The target was the bacterial ribonuclease VapC.

Target sequence: MPPGKLLPDTCAWIDFLRGRQTPLAVVLEQSLLSSEVMTCGVVLLELLQGIKSPREEELVQNALQALPHLEMSRDLWIKTGKLSSRLRSKGHILPLSDIIIAVLALEHNCAVLTVDRHFEVVPGLKAIKGSL

Starting binder sequence: MSKEEEFIKEMEESFKDMEELFKRVKEKYKDDEEKIEKAEKLMYRAGHYLILMQFAPKNLEEYKKEMEEILKEIKKEFLNE

Folding the sequences together gives this model.
């Protein structure tokens, strides 16, 4: 069953926006038709820092403004720090960007659309790799 | 103006028009969170089609029709238009 809420990571967006026919892009396109697709600050930041053209930047920024934006709060920052600490104590060192995405997805009951295996070690998190 | 430039201008105008529409709804119902939330969900659905039109345009005319129907619904239900 497709998820009700999806938080695509940066790579999923890059594939989709560039017209690539990868499993991530296919799922993202299908989710835009059938599910709630969410954005967040880390994904927006990573997309924009990788764009070289001011015109492409404006198009991407405007498009993502048309989607729900999941915000961090002080409580969510605290949860993120605690999760990072627990994962590190078990030998799992994740980029901070991945931990932030994971906490937002957990808080809002989203599946993360990604091929990044870092998300596999996060307790309770649903991660989708582009297979439907 | 090339066909590509005309399409991009049309897409930019559509994003602007959607933003202005939702702003009108928020102003009219600023103290009614339930109505704003209902309209917001419809606006996000319309936004999905706008994104698809721009970045996955194989069904461009179908997506445009779906977007326009949603925007028409918002105008009718929330703005009496």
């Amino acid at each position: 069953m497709p998820p009700g809420k999806l938080l695509p990571d940066t790579c999923a967006w890059i594939d989709f926006l560039r017209g690539r026919q990868t499993p991530l892009a296919v799922v993202l396109e299908q989710s835009l038709l059938s599910s709630e697709v969410m954005t967040c600050g880390v994904v927006l930041l990573e997309l924009l820092q990788g764009i070289k053209s001011p015109r492409e930047e404006e198009l991407v920024q405007n498009a993502l403004q048309a989607l729900p934006h999941l915000e961090m709060s002080r409580d969510l920052w605290i949860k993120t720090g605690k999760l990072s600490s627990r994962l590190r104590s078990k030998g799992h060192i994740l980029p901070l960007s991945d931990i932030i995405i994971a906490v937002l997805a957990l808080e809002h009951n989203c599946a993360v659309l990604t091929v990044d295996r870092h998300f596999e070690v996060v307790p309770g998190l649903k991660a989708i790799k582009g297979s439907l | 103006m090339s066909k590509e430039e005309e399409f991009i201008k049309e897409m930019e105008e559509s994003f602007k028009d959607m933003e202005e529409l939702f702003k009108r709804v928020k102003e009219k119902y600023k103290d009614d969170e339930e109505k704003i939330e209902k309209a917001e969900k419809l606006m996000y659905r319309a936004g999905h089609y706008l994104i698809l039109m721009q970045f996955a345009p194989k069904n461009l005319e179908e997506y445009k029709k779906e977007m326009e129907e949603i925007l028409k619904e918002i105008k009718k239900e929330f703005l009496n238009e």

Every structure and every effect on binding described here was predicted by computation rather than measured.

The first candidate carried H48L+I51W+F55R in the binder's second helix. His48 had hydrogen-bonded to the backbone of target Leu32, Ile51 had rested on target Phe16, Leu32, Ala63 and Leu67, and Phe55 had covered target Phe16, Leu17 and Leu59. Computed binding went down sharply from the starting design. No reliable binding geometry emerged, possibly because a hydrogen bond was removed while bulk and charge were forced onto a nonpolar surface.

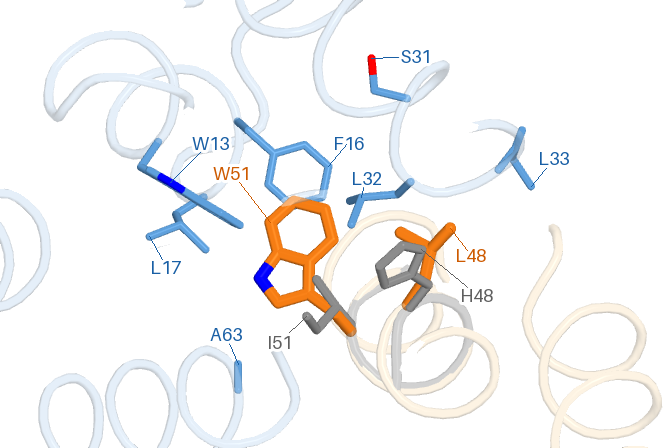
H48L and I51W overlaid on the earlier pose near target Phe16, Leu32 and Ala63, with old side chains gray, new ones orange and target residues blue. Dashes in these pictures mark polar contacts in a single prediction; only those that persist from model to model count as bonds in the text.

Y44F+G47N+L52R altered the same helix, where Tyr44 had lain against target Ala66, Leu67 and Pro68, Gly47 had grazed target Ala66, and Leu52 had met target Leu32 and Leu33. The modelled interface deteriorated greatly, and the binder could not be placed with confidence. Polar asparagine and charged arginine may have been poor partners for these hydrophobic residues.

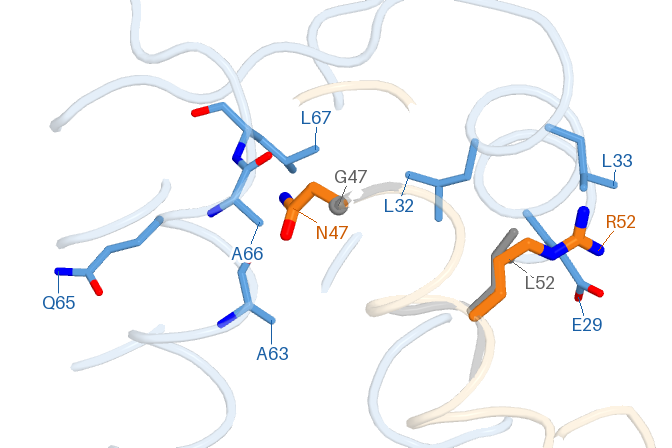
L52R and G47N overlaid on the earlier pose near target Leu32, Leu33 and Ala66.

In Y44M+L52Y+K58Y, substitutions at the same two packing residues, Tyr44 and Leu52, accompanied one at the binder's loop residue Lys58, which had formed a salt bridge with target Glu29. Computed binding went down steeply. The new contacts were uncertain, but losing the charge pair and reshaping two packing sites could each have contributed.

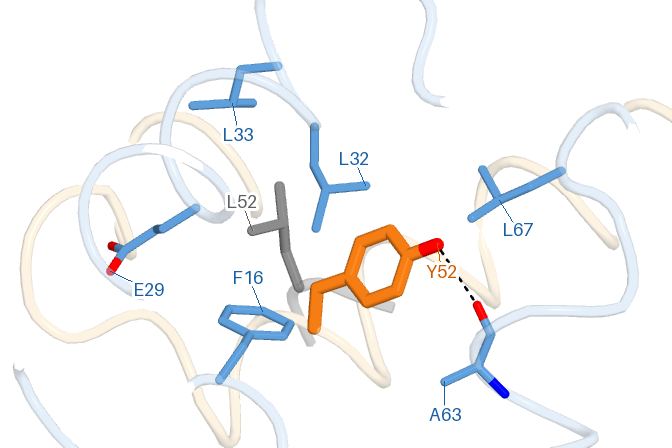
L52Y beside target Glu29, Leu32 and Leu33.

E4Q+F15I+L52W reached into the first helix. Glu4 had brushed target Arg55 and Phe15 had lain on target Asn62 and Ala66, while Leu52 had met the target's Leu32 and Leu33. The modelled interface deteriorated severely, leaving no dependable pose. Isoleucine may have lacked the reach of the phenyl ring, or tryptophan may have fitted the leucine site poorly.

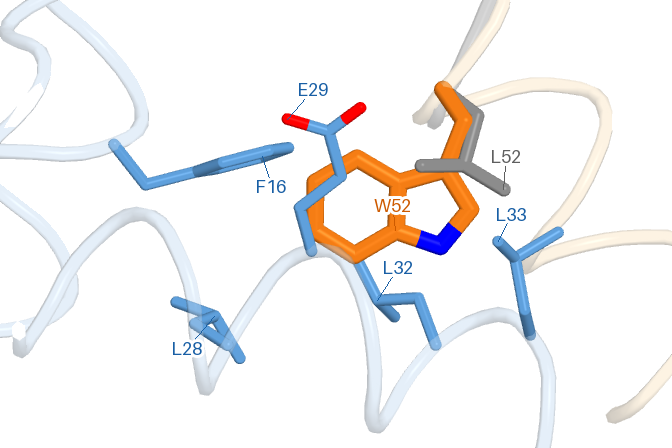
L52W overlaid on the earlier pose near target Glu29, Leu32 and Leu33.

E12A+H48F+I51V replaced Glu12, which had sat near the like-charged target Glu58, together with His48 and Ile51, both in contact with target Leu32. Computed binding went down by a wide margin, and the binder's position was unresolved. Any relief of charge repulsion was apparently outweighed, perhaps because phenylalanine could not reproduce the histidine's hydrogen bond.

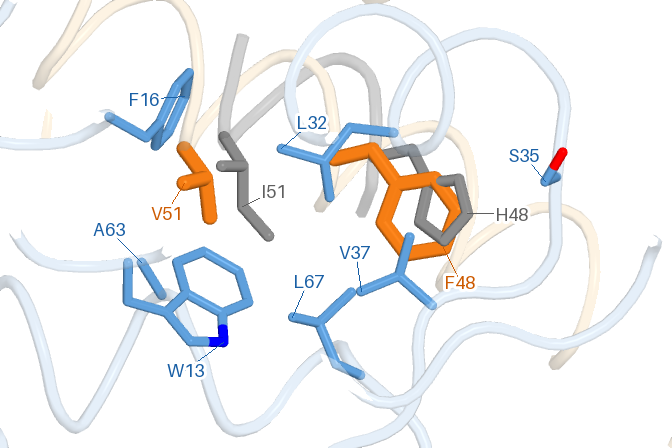
H48F and I51V beside target Phe16, Leu32, Val37 and Leu67.

The next candidate, E4R+E12D+A56G, changed the two glutamates near target Arg55 and Glu58, along with loop residue Ala56, which had touched target Phe16 and Glu29. The modelled interface deteriorated. Arg4 found no lasting partner, Asp12 only skimmed target Leu59 and Asn62, and Gly56 scarcely reached target Phe16. Binder Ile8 also lost target Arg55, so thinner packing was a plausible cause.

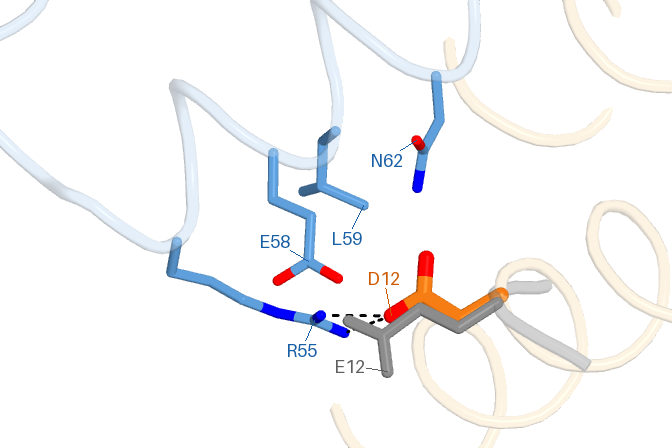
E12D beside target Glu58, Leu59 and Asn62.

H48L+F55L+K58H exchanged the histidine bonded to target Leu32, the phenylalanine over target Phe16, Leu17 and Leu59, and the lysine paired with target Glu29. Computed binding went down markedly, and the starting design remained the running best. No trustworthy complex was obtained, which may have reflected the combined loss of a hydrogen bond, an aromatic surface and a salt bridge.

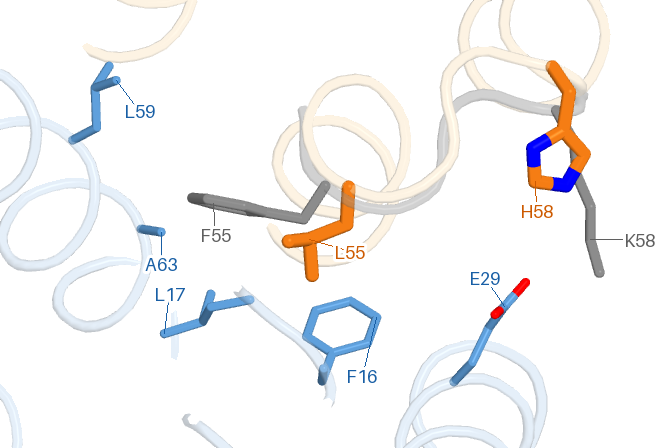
F55L and K58H overlaid on the earlier pose near target Phe16, Leu17, Glu29 and Leu59.

I8Y+M18H+Y49M followed. Ile8 had leaned on target Arg55 and Leu59, Met18 had made no consistent contact, and Tyr49 had just reached target Leu33. The modelled interface improved greatly, and this candidate became the running best. Tyr8 kept both contacts and hydrogen-bonded to target Glu58, His18 settled against target Ala66, and Met49 grazed target Leu32. Elsewhere, binder Glu19 met target Gln65, and binder Arg45 bonded to the backbone of target Leu32. The gain probably came from extending the interface around an intact center, although no substitution could be credited alone.

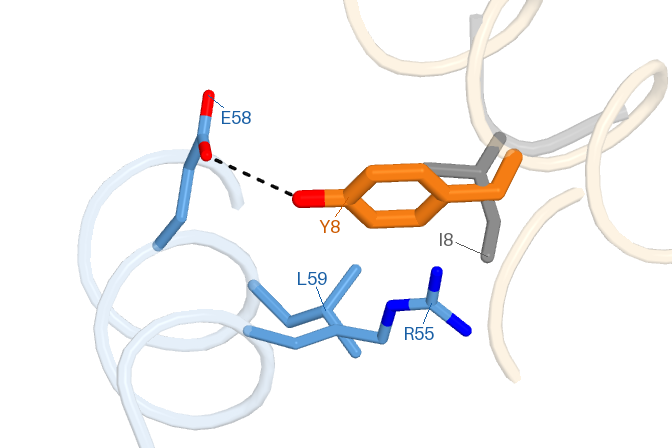
I8Y beside target Arg55, Glu58 and Leu59.

On this background, F15L+L52K+F55H replaced three hydrophobic residues: Phe15 on target Asn62, Ala63 and Ala66, Leu52 on target Leu32 and Leu33, and Phe55 on target Phe16, Leu17 and Leu59. Computed binding went down drastically. The binder had no well-defined placement, plausibly because lysine and histidine were costly to bury against nonpolar side chains.

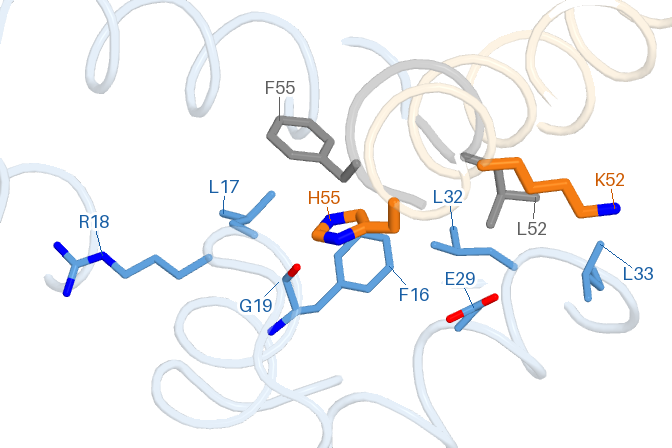
F55H and L52K overlaid on the earlier pose near target Phe16, Leu17, Leu32 and Leu33.

F15I+L52V+Y63K revisited the packing sites of Phe15 and Leu52 and added third-helix Tyr63, which had touched target Leu33. The modelled interface deteriorated sharply, and no contacts could be assigned reliably. Smaller, beta-branched side chains may have left gaps or suited the helices less well.

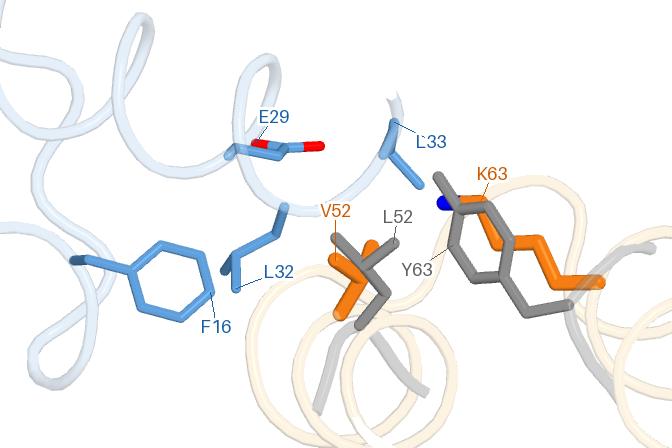
L52V and Y63K beside target Glu29, Leu32 and Leu33.

I51V+Q54A+A56V involved Ile51, seated among target Phe16, Leu32, Ala63 and Leu67, Gln54 on target Leu59, and Ala56 on target Phe16 and Glu29. Computed binding went up, and all three substitutions joined the running best. Each new residue kept those partners, and Val51 also reached target Trp13. Binder Glu4 gained a salt bridge with target Arg55, and binder Met11 met target Leu59. The hydrogen bond from binder His48 moved to the backbone of target Val37, while contacts with target Glu36 and Gln65 lapsed. Redistributing side-chain volume may have let the helices seat more snugly.

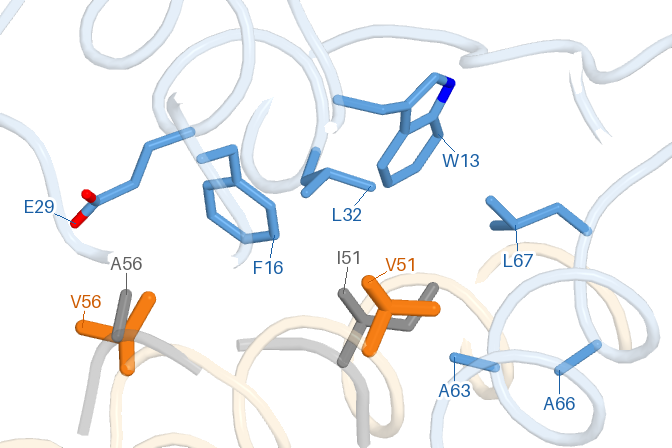
I51V and A56V beside target Trp13, Phe16, Glu29 and Leu32.

E5F+Y8V+F15Y was confined to the first helix. Glu5 had lacked a regular partner, Tyr8 had lain along target Arg55 and Leu59, and Phe15 had covered target Asn62, Ala63 and Ala66. The modelled interface deteriorated greatly. Phe5 remained unengaged and the other two kept their neighbors, but binder Met11 and Ala54 both lost target Leu59. The smaller Val8 or the added hydroxyl of Tyr15 may have loosened the fit around that leucine.

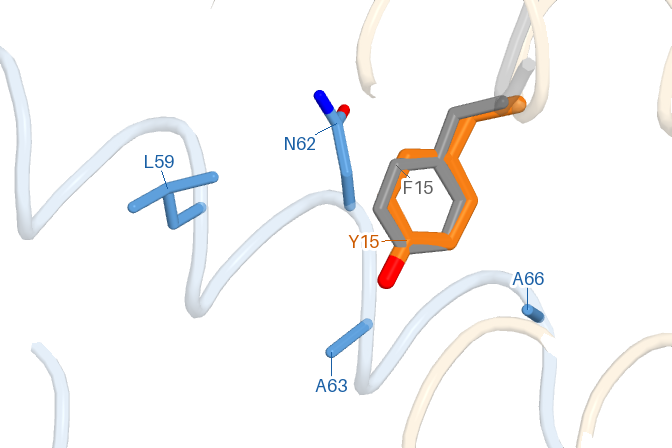
F15Y beside target Leu59, Asn62, Ala63 and Ala66.

In H18L+R45Y+L52F, the outgoing His18 had touched target Ala66, Arg45 had hydrogen-bonded to the backbone of target Leu32, Leu33 and Ser35, and Leu52 had met target Glu29, Leu32 and Leu33. Computed binding went down steeply. Phe52 kept the same partners, but Leu18 made only slight contact and Tyr45 none that persisted. Binder Tyr44 and Met49 also lost packing. Removal of the arginine's hydrogen bonds was a likely contributor.

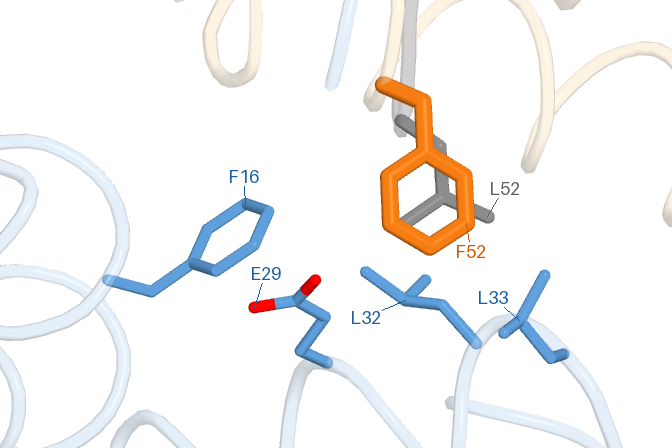
L52F beside target Phe16, Glu29, Leu32 and Leu33.

E5K+G47V+M49F changed the unengaged Glu5, Gly47 at the fringe of target Ala66 and Leu67, and Met49 on target Leu33. The modelled interface deteriorated. Val47 pressed against both its neighbors and Phe49 retained target Leu33, but Lys5 brought a positive charge beside target Arg55, whose salt bridge with binder Glu4 disappeared. Binder His48 also switched backbone partners. Repulsion may have outweighed the added packing.

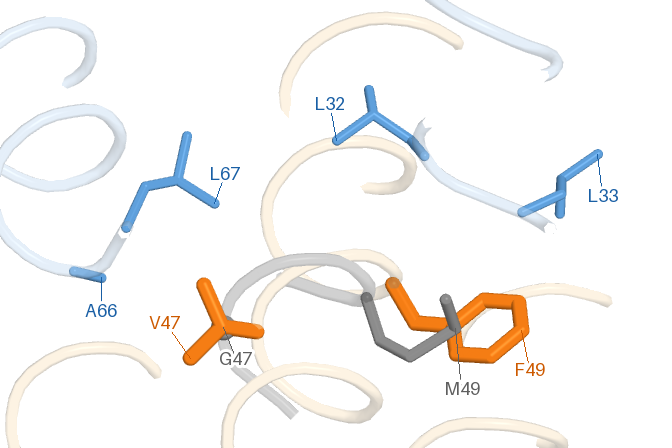
G47V and M49F beside target Leu32, Leu33, Ala66 and Leu67.

E4D+Y8D+V56M replaced Glu4, paired with target Arg55, Tyr8 on target Arg55 and Leu59, and Val56 on target Phe16 and Glu29. Computed binding went down. The shorter Asp4 disengaged, Asp8 took over the salt bridge, and Met56 kept the valine's partners. Neither Asp8 nor binder Met11 reached target Leu59, suggesting that a relocated charge pair did not make up for lost hydrophobic cover.

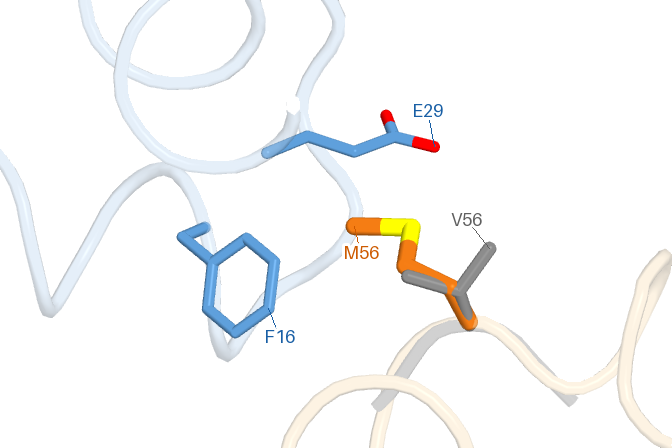
V56M beside target Phe16 and Glu29.

Y8N+R45Y+L52W altered the tyrosine on target Arg55 and Leu59, the arginine bonded to the target backbone, and the leucine on target Glu29, Leu32 and Leu33. The modelled interface deteriorated severely. Trp52 held its neighbors and even bonded to the backbone of target Glu29, but Tyr45 had no stable contact, Asn8 kept only target Arg55, and binder Glu4 lost its salt bridge. These losses probably exceeded anything the larger ring offered.

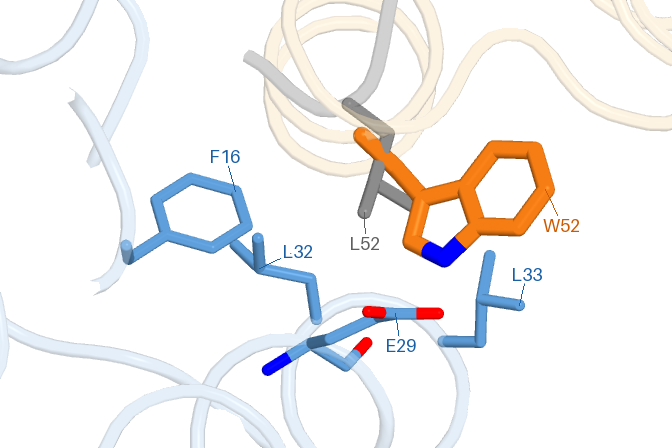
L52W beside target Phe16, Glu29, Leu32 and Leu33.

F7M+H48I+V56N came next. Phe7 had made no sustained contact, His48 had nestled among target Leu32, Val37 and Leu67 while bonding to that valine's backbone, and Val56 had touched target Phe16 and Glu29. Computed binding went down sharply. The binder shifted on the target, with Met7 still unengaged, Ile48 touching only target Leu32, and Asn56 hydrogen-bonding to target Glu29. Binder Phe15 and Tyr44 both left target Ala66, consistent with the histidine having helped to hold the helices in register.

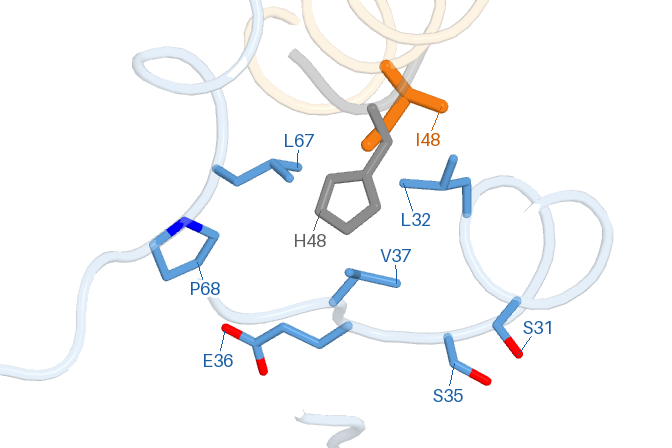
H48I beside target Leu32, Val37 and Leu67.

E5S+L52Q+F55L changed the free Glu5, Leu52 on target Glu29, Leu32 and Leu33, and Phe55, which in the running best spanned target Phe16, Leu17, Leu59, Val60 and Ala63. The modelled interface deteriorated markedly. Ser5 grazed target Arg55, Gln52 bonded to the backbone of target Glu29 but left target Leu33, and Leu55 retained only target Phe16 and Leu17. Reduced hydrophobic burial was the likely reason.

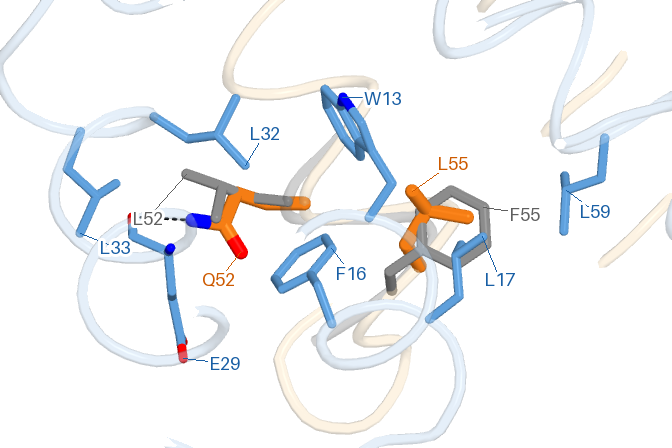
F55L and L52Q beside target Phe16, Leu17, Glu29 and Leu32.

Y8Q+L52I+F55L replaced Tyr8 and Phe55, which had both touched target Leu59, along with Leu52 on target Glu29, Leu32 and Leu33. Computed binding went down greatly. Ile52 preserved its partners, but Gln8 lost target Leu59 and Leu55 lost target Val60 and Ala63. Binder Lys58 regained its salt bridge with target Glu29 as binder Glu4 lost its own. Poorer coverage of the target helix bearing Leu59 again offered a plausible explanation.

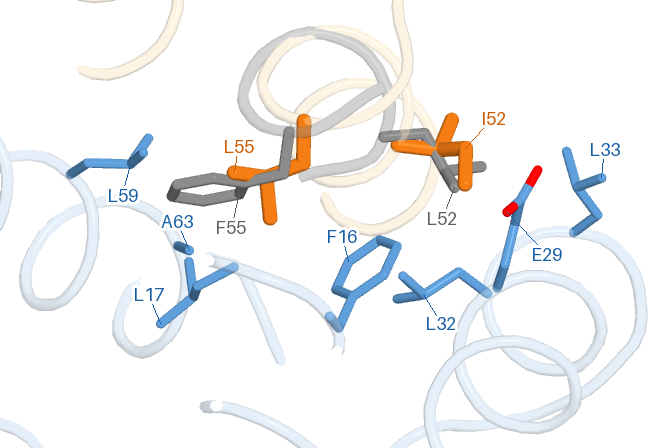
F55L and L52I beside target Phe16, Leu32, Leu33, Leu59 and Ala63.

The best design overall carried I8Y+M18H+Y49M+I51V+Q54A+A56V. Its interface was predicted with confidence, and its computed binding was far above that of the starting design.

Final binder sequence: MSKEEEFYKEMEESFKDHEELFKRVKEKYKDDEEKIEKAEKLMYRAGHMLVLMAFVPKNLEEYKKEMEEILKEIKKEFLNE

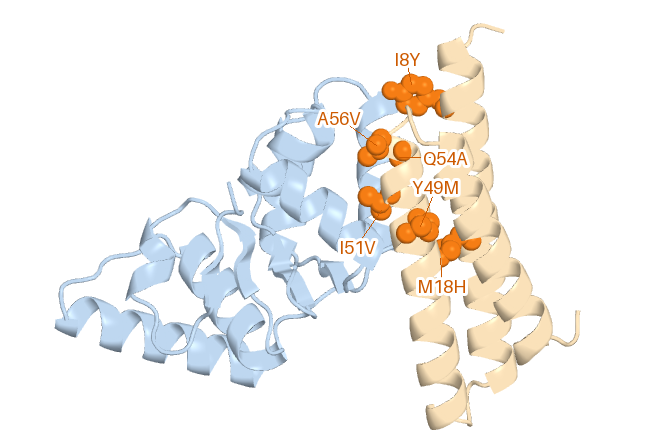
The whole final complex, with the target pale blue, the binder pale orange and the side chains that differ from the start as orange spheres.

The predictions favored a binder that closely covered the target's hydrophobic surface around Phe16, Leu32, Leu33, Leu59, Ala63 and Leu67. On the binder, this meant aromatic rings at Phe15, Tyr44 and Phe55, a compact aliphatic residue at position 51, leucine at 52, and small nonpolar residues at 54 and 56. Around that center, they favored Arg45 and His48 for hydrogen bonds to the target backbone, Tyr8 lying across target Arg55 and Leu59, and Glu4 paired with that arginine.

They disfavored polar or charged residues in the hydrophobic center, smaller side chains at binder positions 8, 15 and 55, and positive charge near target Arg55. Computed binding went down sharply in every candidate that replaced binder Phe15, Tyr44, Arg45, His48, Leu52 or Phe55, even conservatively. Because substitutions always came in groups, each of these single-position preferences remained an inference.